Q: What surface of the target does this nanobody cover?

A: The target is a cold-shock domain (CSD) protein from Rhodospirillales, and the site spans several strands, neighboring loops and a little helix. No binder described here has been made or tested, so structures and binding effects alike are predictions.

Q: The target sequence is: MSDYQGDGGDVREVRGKIKWFRADKGYGFVTPADGSSDVFLHISALKDAGLQDAPEGSSIHCEVGQGRKGIQVLRIISLDTSTATARPPRRPSMPPRMSDH

The starting nanobody is: QVQLVESGGGLVQAGGSLRLSCAASGNLFDVYAMGWYRQTPGSQRELVATIRSVGGNFAGNTNYVDSVKGRFTISGDNAKNTVYLQMSSLKPEDTAVYYCNLGDLLSLYSDEDDYWGQGTQVTVSS

Backbone model:
């Protein structure tokens, strides 16, 4: 963790759910459990945490604060995908090999 | 390239209202913020209000500096790629040059990649 420099902002810990995330577009949103406004999630925060995706409905614990253009996720503390909302995979969801649907 | 065209400034008495417009054209990003900063002589530019566009929709993800909350409202017109700042209950301290700004939210880089309007003077007389 860097010492603060020029951010002047309030960083807070937030628990919530992934509202949606589009890994192909590099962004998504978190819905905080306390009912506050949705928080912008950039793919860089996932990559910094060693993650590649944030499935809808996953439980997230993160630090949130003021970015250049509004409140965003600054750092992911943990992501629990066991709570993810099931949805049908896009077709095809995996490379076809010898199997068909 | 993005170009920004601003309008709507002027002189108004304290307690009055003005509406600023900023129309964006060019190759817009998939997710970006638009809004206004303001500046008085000898000071740094101050954020006033921003609104986010996601997939071409200005969906009410707004941010305001505390001094304008409850008095200013930012909104967008998706069809025109235009944002509006409705300024009400204006005070002499709102006197400034207002600059439209557009920034790509997927860029991890600096403000130098933002787009800026030419600036619009707002003067609030007491």
């Amino acid at each position: 963790m860097s010492d603060y420099q020029g951010d002047g902002g309030d960083v807070r810990e937030v628990r919530g759910k992934i509202k949606w995330f589009r890994a192909d577009k590099g962004y998504g949103f978190v819905t905080p459990a306390d009912g506050s406004s949705d928080v912008f999630l950039h793919i860089s925060a996932l990559k910094d945490a060693g993650l590649q995706d944030a499935p809808e409905g996953s439980s997230i614990h993160c630090e949130v604060g003021q970015g250049r253009k509004g409140i965003q996720v600054l750092r992911i503390i943990s992501l629990d995908t066991s709570t993810a909302t099931a949805r049908p995979p896009r077709r095809p969801s995996m490379p076809p090999r010898m199997s068909d649907h | 390239q993005v170009q920004l065209v601003e309008s709507g400034g002027g002189l108004v008495q304290a307690g009055g209202s003005l509406r600023l417009s900023c129309a964006a054209s060019g190759n817009l990003f998939d997710v970006y913020a638009m809004g206004w900063y303001r500046q008085t002589p000898g000071s740094q530019r101050e954020l006033v209000a921003t609104i986010r566009s996601v997939g071409g929709n200005f969906a009410g993800n707004t941010n305001y500096v505390d001094s304008v909350k409850g008095r200013f409202t930012i909104s967008g017109d998706n069809a025109k790629n235009t944002v509006y700042l409705q300024m009400s209950s204006l005070k002499p301290e709102d006197t400034a040059v207002y600059y439209c700004n557009l920034g790509d939210l997927l860029s991890l880089y600096s403000d130098e990649d933002d787009y800026w309007g030419q600036g619009t003077q707002v003067t609030v007389s007491s």

Numbering each chain sequentially, rather than by an antibody scheme, what does D30K do in the nanobody's CDR1?

A: The starting design has no reliable pose, so Asp30 has no assignable contacts. The substitution is predicted to impair binding, and the pose stays uncertain.

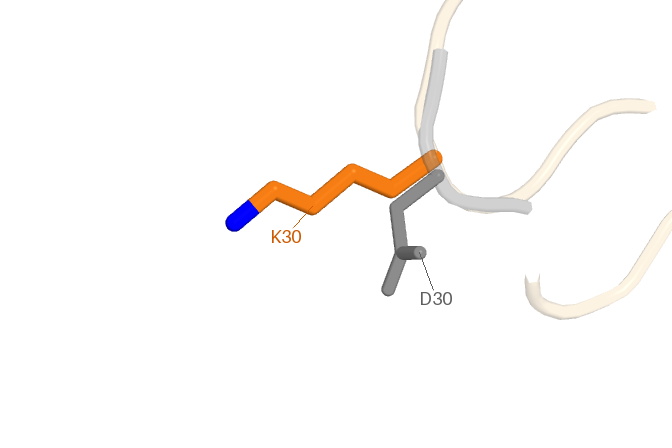
D30K, with no target residue near enough to draw; close-ups show old side chains in gray, new ones in orange and target residues in blue. Throughout, dashed lines are the polar contacts of just the one model drawn; the text counts only contacts that most of the models share.

Q: What about S110G+D114G in CDR3?

A: Neither Ser110 nor Asp114 has a known partner. The pair is computed to be unfavorable, with no dependable pose to explain why.

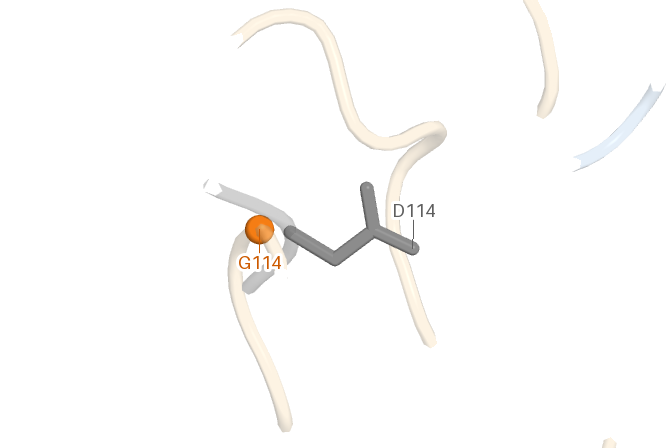
D114G, with no target residue close enough to show.

Q: And D104T, in the same loop?

A: Asp104's contacts are also unknown. Threonine is predicted to impair binding, and the nanobody still does not settle on a site.

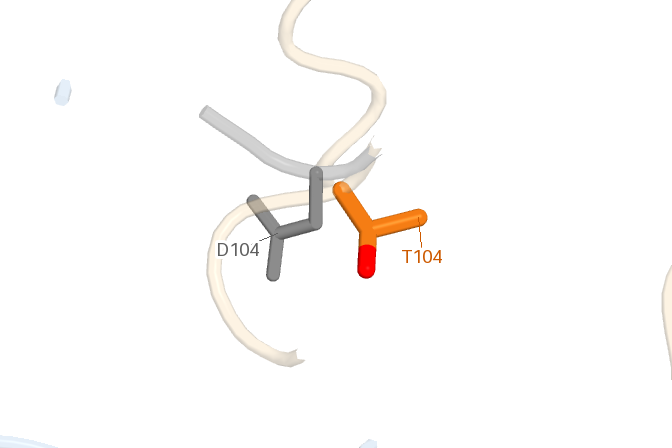
D104T, with no target residue within drawing range.

Q: How does N101R+D114N fare?

A: Asn101 and Asp114, both in CDR3, have no established contacts. Making the loop more positive this way is computed to be unfavorable, and the placement remains unresolved.

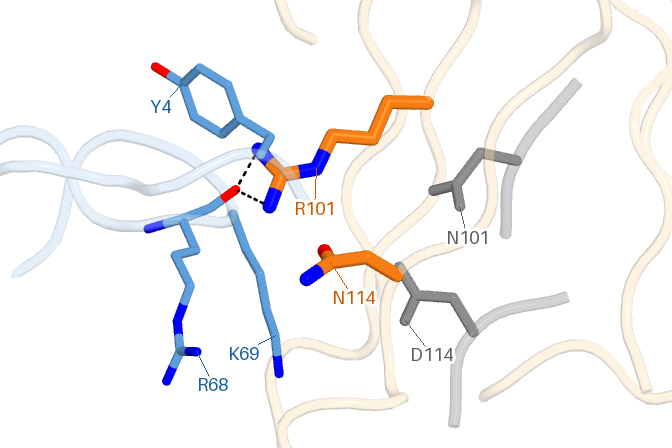
N101R and D114N with target Tyr4, Arg68 and Lys69.

Q: What does G103N+D111N do?

A: Gly103 and Asp111 likewise lack defined partners. Two asparagines are predicted to impair binding, again without a trustworthy pose, so the starting design remains the parent sequence.

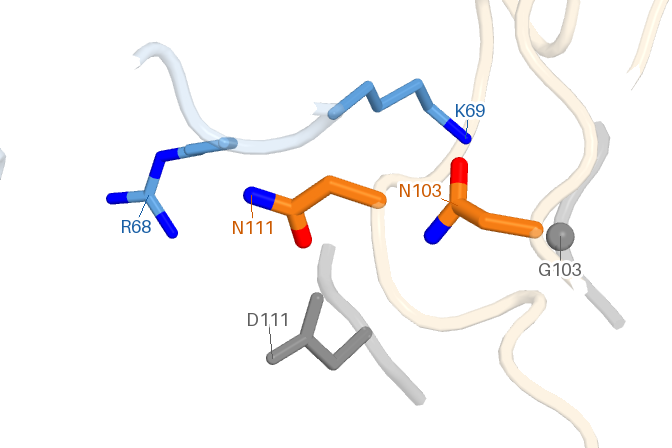
G103N and D111N with target Arg68 and Lys69.

Q: What about R52N+V54W in CDR2?

A: Arg52 and Val54 have no assignable contacts either. This mutant is predicted to improve binding greatly and becomes the parent sequence. A defined pose emerges, with Asn52 hydrogen bonding to the backbone of target Ile71 and Trp54 lying against target Phe29. Tryptophan plausibly covers that aromatic surface better than valine, while asparagine offers a short, neutral polar group, but their contributions cannot be separated.

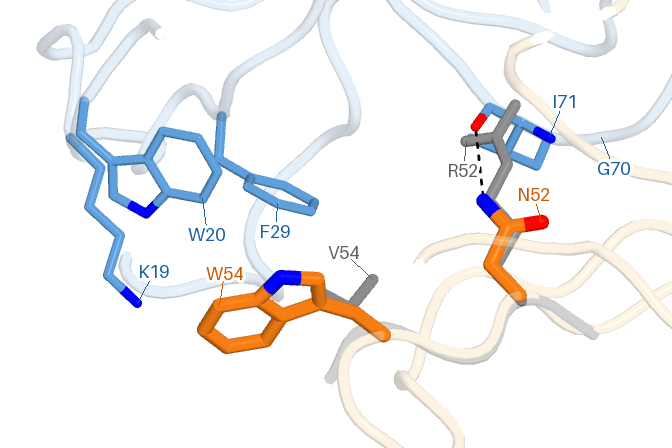
R52N and V54W with target residues including Phe29, Gly70 and Ile71.

Q: How does L106E+L108I fare in CDR3?

A: Leu106 packs against target Tyr27 and Phe40, and its backbone hydrogen bonds to target His42, on which Leu108 rests. The pair is computed to be strongly unfavorable. The pose becomes unreliable, perhaps because glutamate suits the aromatic patch poorly, though isoleucine's different branching may also matter.

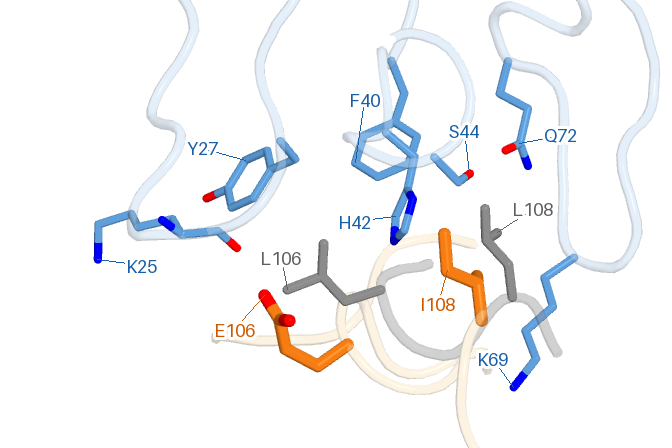
L106E and L108I with target residues including Tyr27, Phe40 and His42.

Q: And G103D+L108Q?

A: Gly103 grazes target Lys69, and Leu108 lies against target His42. A large impairment of binding is predicted, and no clear pose survives. Aspartate may crowd the loop, or polar glutamine may replace leucine's packing poorly.

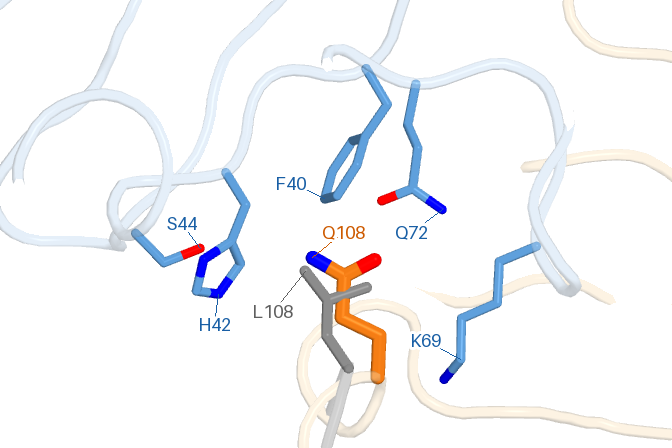
L108Q with target residues including Phe40, His42 and Ser44.

Q: What does D114P do?

A: In the parent sequence, Asp114 forms a salt bridge with target Lys69. Proline is computed to be highly unfavorable, leaving the pose uncertain. It removes the charge and constrains the backbone, and either could be responsible.

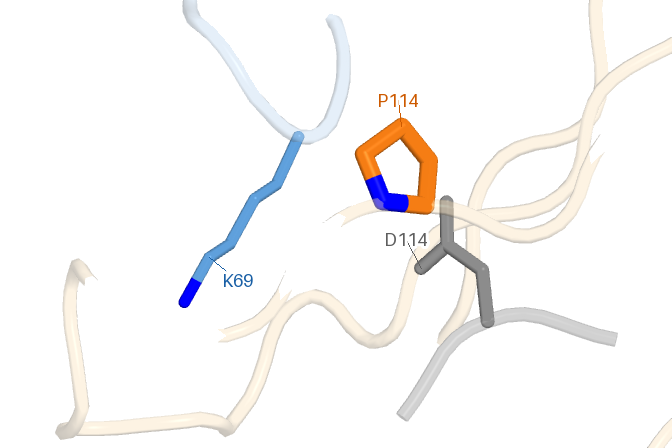
D114P with target Lys69.

Q: What about Y109G?

A: Tyr109, in CDR3, hydrogen bonds to Ser44 in the target's helix. Glycine is predicted to improve binding, and this mutant becomes the parent sequence. Gly109 only brushes target Arg68, so contacts do not explain the gain. Less bulk or more backbone freedom may help the loop settle.

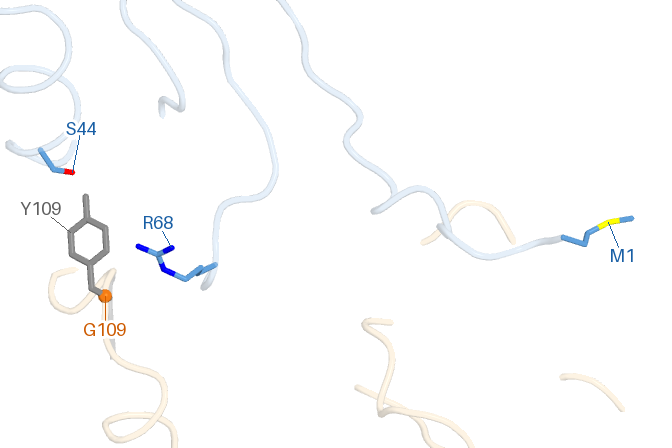
Y109G with target Met1, Ser44 and Arg68.

Q: How does G103L+D104Y fare?

A: Gly103 and Asp104 each make slight contact with target Lys69. Binding is predicted to be severely impaired, and the pose is no longer dependable. There may be too little room for two larger side chains beside that lysine.

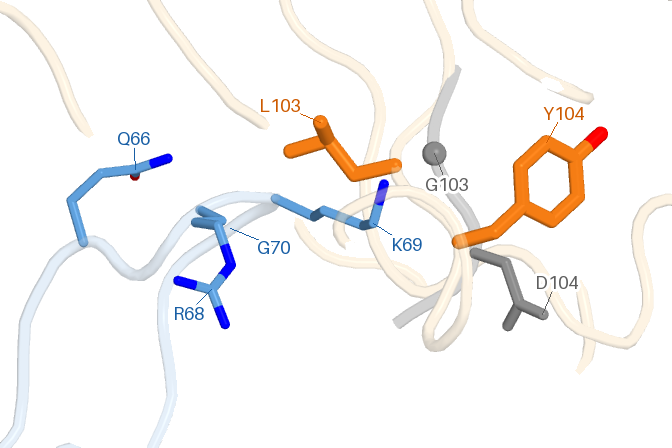
G103L and D104Y with target Gln66, Arg68, Lys69 and Gly70.

Q: And A33T+D111T?

A: Ala33 in CDR1 lightly touches target Lys69 and Gly70, while Asp111 grazes the same lysine. The pair is computed to be favorable and is carried into the parent sequence. Thr33 now packs against both of those target residues, and Thr111 skims target Asp3 and Arg68. Elsewhere, nanobody Leu47 gains packing on target Tyr4, and nanobody Ser107 gains a hydrogen bond to target Lys69. Thr33 may fill a small gap, but neither substitution is assessed alone.

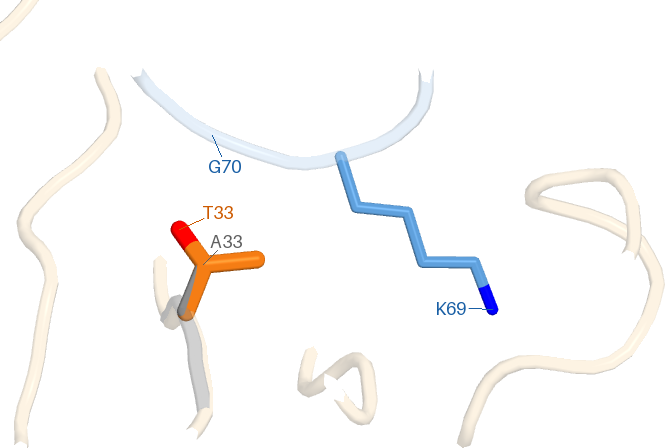
A33T with target Lys69 and Gly70.

Q: What does L108G do?

A: Leu108 packs against target His42. Removing its side chain is predicted to impair binding sharply. Gly108 holds no lasting contact, and nanobody Leu47 and Asp114 lose their packing on target Tyr4 and Lys69, respectively. The leucine therefore seems to steady the wider interface.

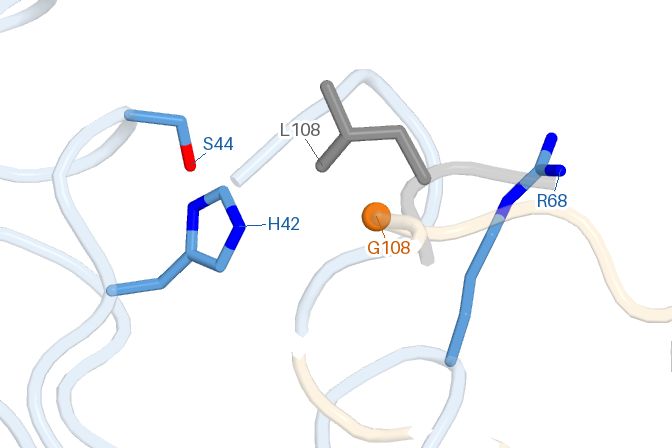
L108G with target His42, Ser44 and Arg68.

Q: What about T111K?

A: Thr111 only skims target Asp3 and Arg68. Lysine is computed to be very unfavorable. It finds no steady partner, and nanobody Leu47 and Asp114 lose the same packing as in the previous mutant. A positive charge may be repelled by target Arg68 and Lys69.

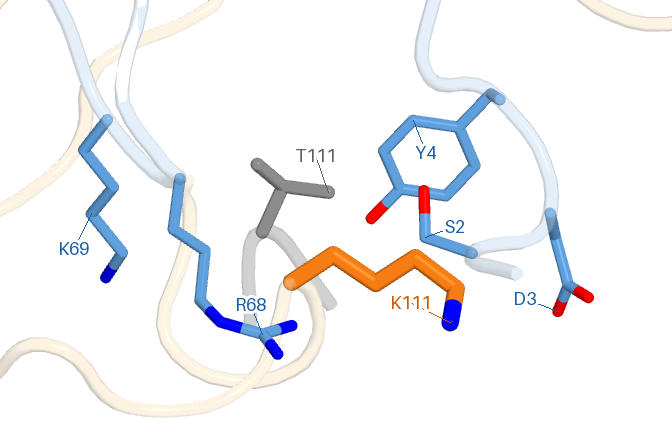
T111K with target residues including Asp3, Arg68 and Lys69.

Q: How does T33I+S107M fare?

A: Thr33 sits against target Lys69 and Gly70, and Ser107 hydrogen bonds to that lysine. The mutant is predicted to impair binding greatly. The pose shifts: Ile33 keeps only the lysine contact, and Met107 and nanobody Asp104 hydrogen bond to it through backbone atoms. Nanobody Leu47 and Asp114 lose packing on target Gln66 and Lys69, respectively. Larger, nonpolar side chains may fit poorly around this loop.

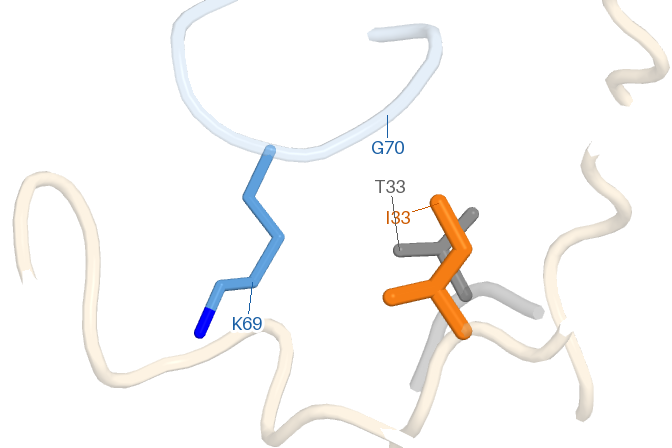
T33I with target Lys69 and Gly70.

Q: And W54D+L106Y?

A: Trp54 covers target Phe29 and Phe40. Leu106 meets target Tyr27 and Phe40, with its backbone bonded to target His42. The combination is computed to be strongly unfavorable, and no reliable pose remains. Aspartate probably cannot replace tryptophan's broad nonpolar face, and tyrosine may add a poor fit.

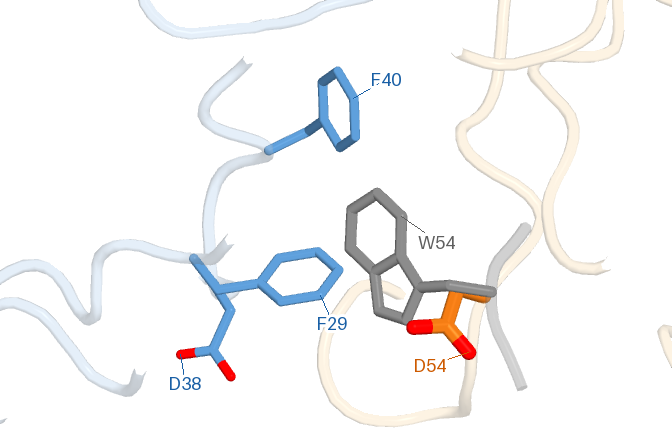
W54D with target Phe29, Asp38 and Phe40.

Q: What does L106G+T111D do?

A: Leu106 engages target Tyr27, Phe40 and His42, while Thr111 grazes target Asp3 and Arg68. Binding is predicted to be heavily impaired. Gly106 only brushes leucine's three partners, and Asp111 just reaches the arginine. Nanobody Ser107 loses its hydrogen bond to target Lys69, and Asp114 its packing there. Lost aromatic packing is a likely cause, although restoring Asp111 may contribute.

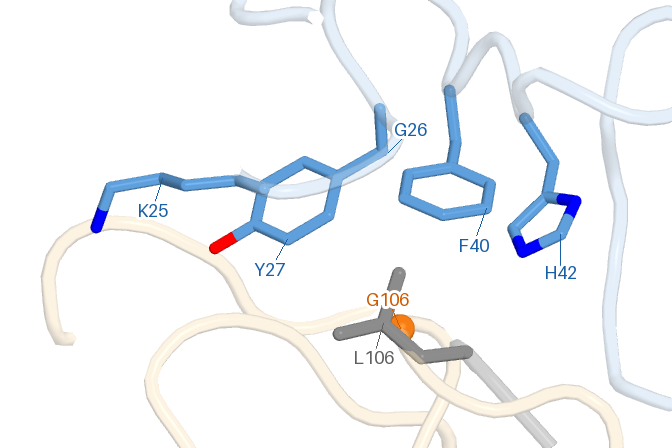
L106G with target residues including Tyr27, Phe40 and His42.

Q: What about L108D?

A: Leu108 rests on target His42. Aspartate is computed to be unfavorable, though less so than glycine. It makes only light contact with target His42 and Ser44, and nanobody Asp114 loses its packing on target Lys69. A short, charged side chain apparently cannot match leucine's nonpolar contact.

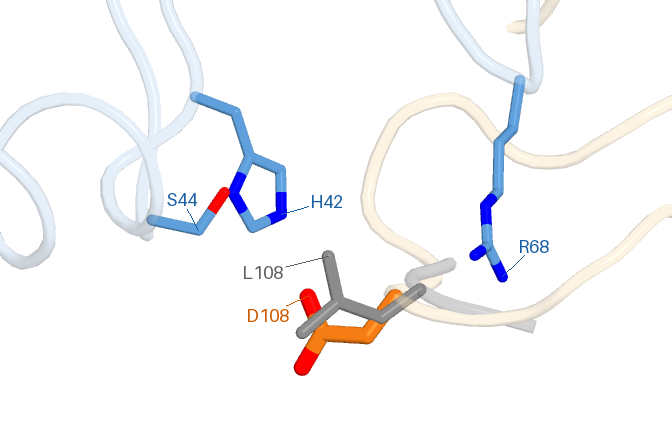
L108D with target His42, Ser44 and Arg68.

Q: How does T50D+L106R fare?

A: Thr50 in CDR2 hydrogen bonds to target Gln66, and Leu106 engages target Tyr27, Phe40 and His42. The pair is computed to be about neutral, so the parent sequence stays. Asp50 keeps the hydrogen bond. Arg106 retains the Tyr27 packing and backbone bond to His42, but not the Phe40 packing. Nanobody Leu47 and Ser107 lose their respective contacts with target Tyr4 and Lys69. Arginine's long chain may partly stand in for leucine, or Asp50 may offset a loss.

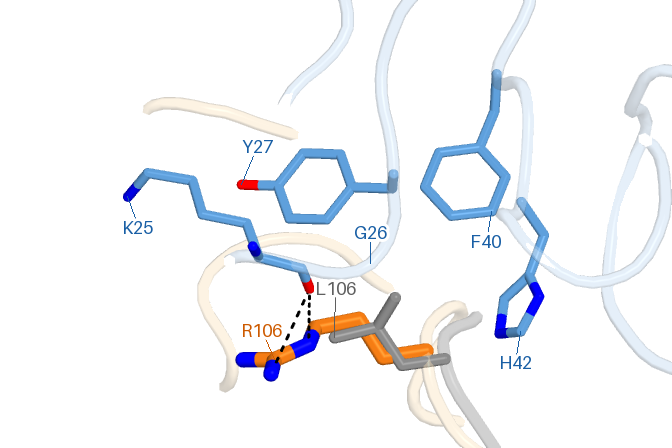
L106R with target residues including Tyr27, Phe40 and His42.

Q: Which design is best overall?

A: The one carrying A33T+R52N+V54W+Y109G+D111T, which has a confidently modelled interface and is predicted to bind far better than the start.

Its sequence is: QVQLVESGGGLVQAGGSLRLSCAASGNLFDVYTMGWYRQTPGSQRELVATINSWGGNFAGNTNYVDSVKGRFTISGDNAKNTVYLQMSSLKPEDTAVYYCNLGDLLSLGSTEDDYWGQGTQVTVSS

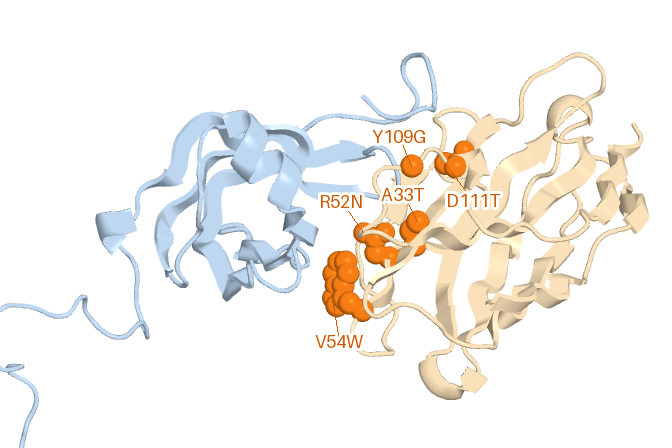
The final complex, with the target pale blue, the nanobody pale orange and side chains that differ from the start as orange spheres.

Q: What does this target want from a binder?

A: The predictions favor broad, mostly nonpolar cover for the target's exposed rings: nanobody Trp54 on Phe29 and Phe40, Val31 and Leu106 on Tyr27 and Phe40, and Leu108 on His42. Arginine at 106 appears tolerable, at least alongside Asp50.

Around target Lys69, they favor acidic Asp114 for a salt bridge, small polar Thr33 and Ser107, and Leu105 for packing. Nanobody Asn52 bonds to the backbone of target Ile71, while Thr50 and framework Asn63 bond to target Gln66. Glycine suits nanobody position 109, and neutral threonine is accommodated at 111.

The predictions argue against shrinking Leu108, lysine at 111 and proline at 114. With less certainty, since those substitutions come in pairs, they also disfavor acidic residues at 54 and 106, glycine at 106, and added bulk at 103 and 104 or at 33 and 107.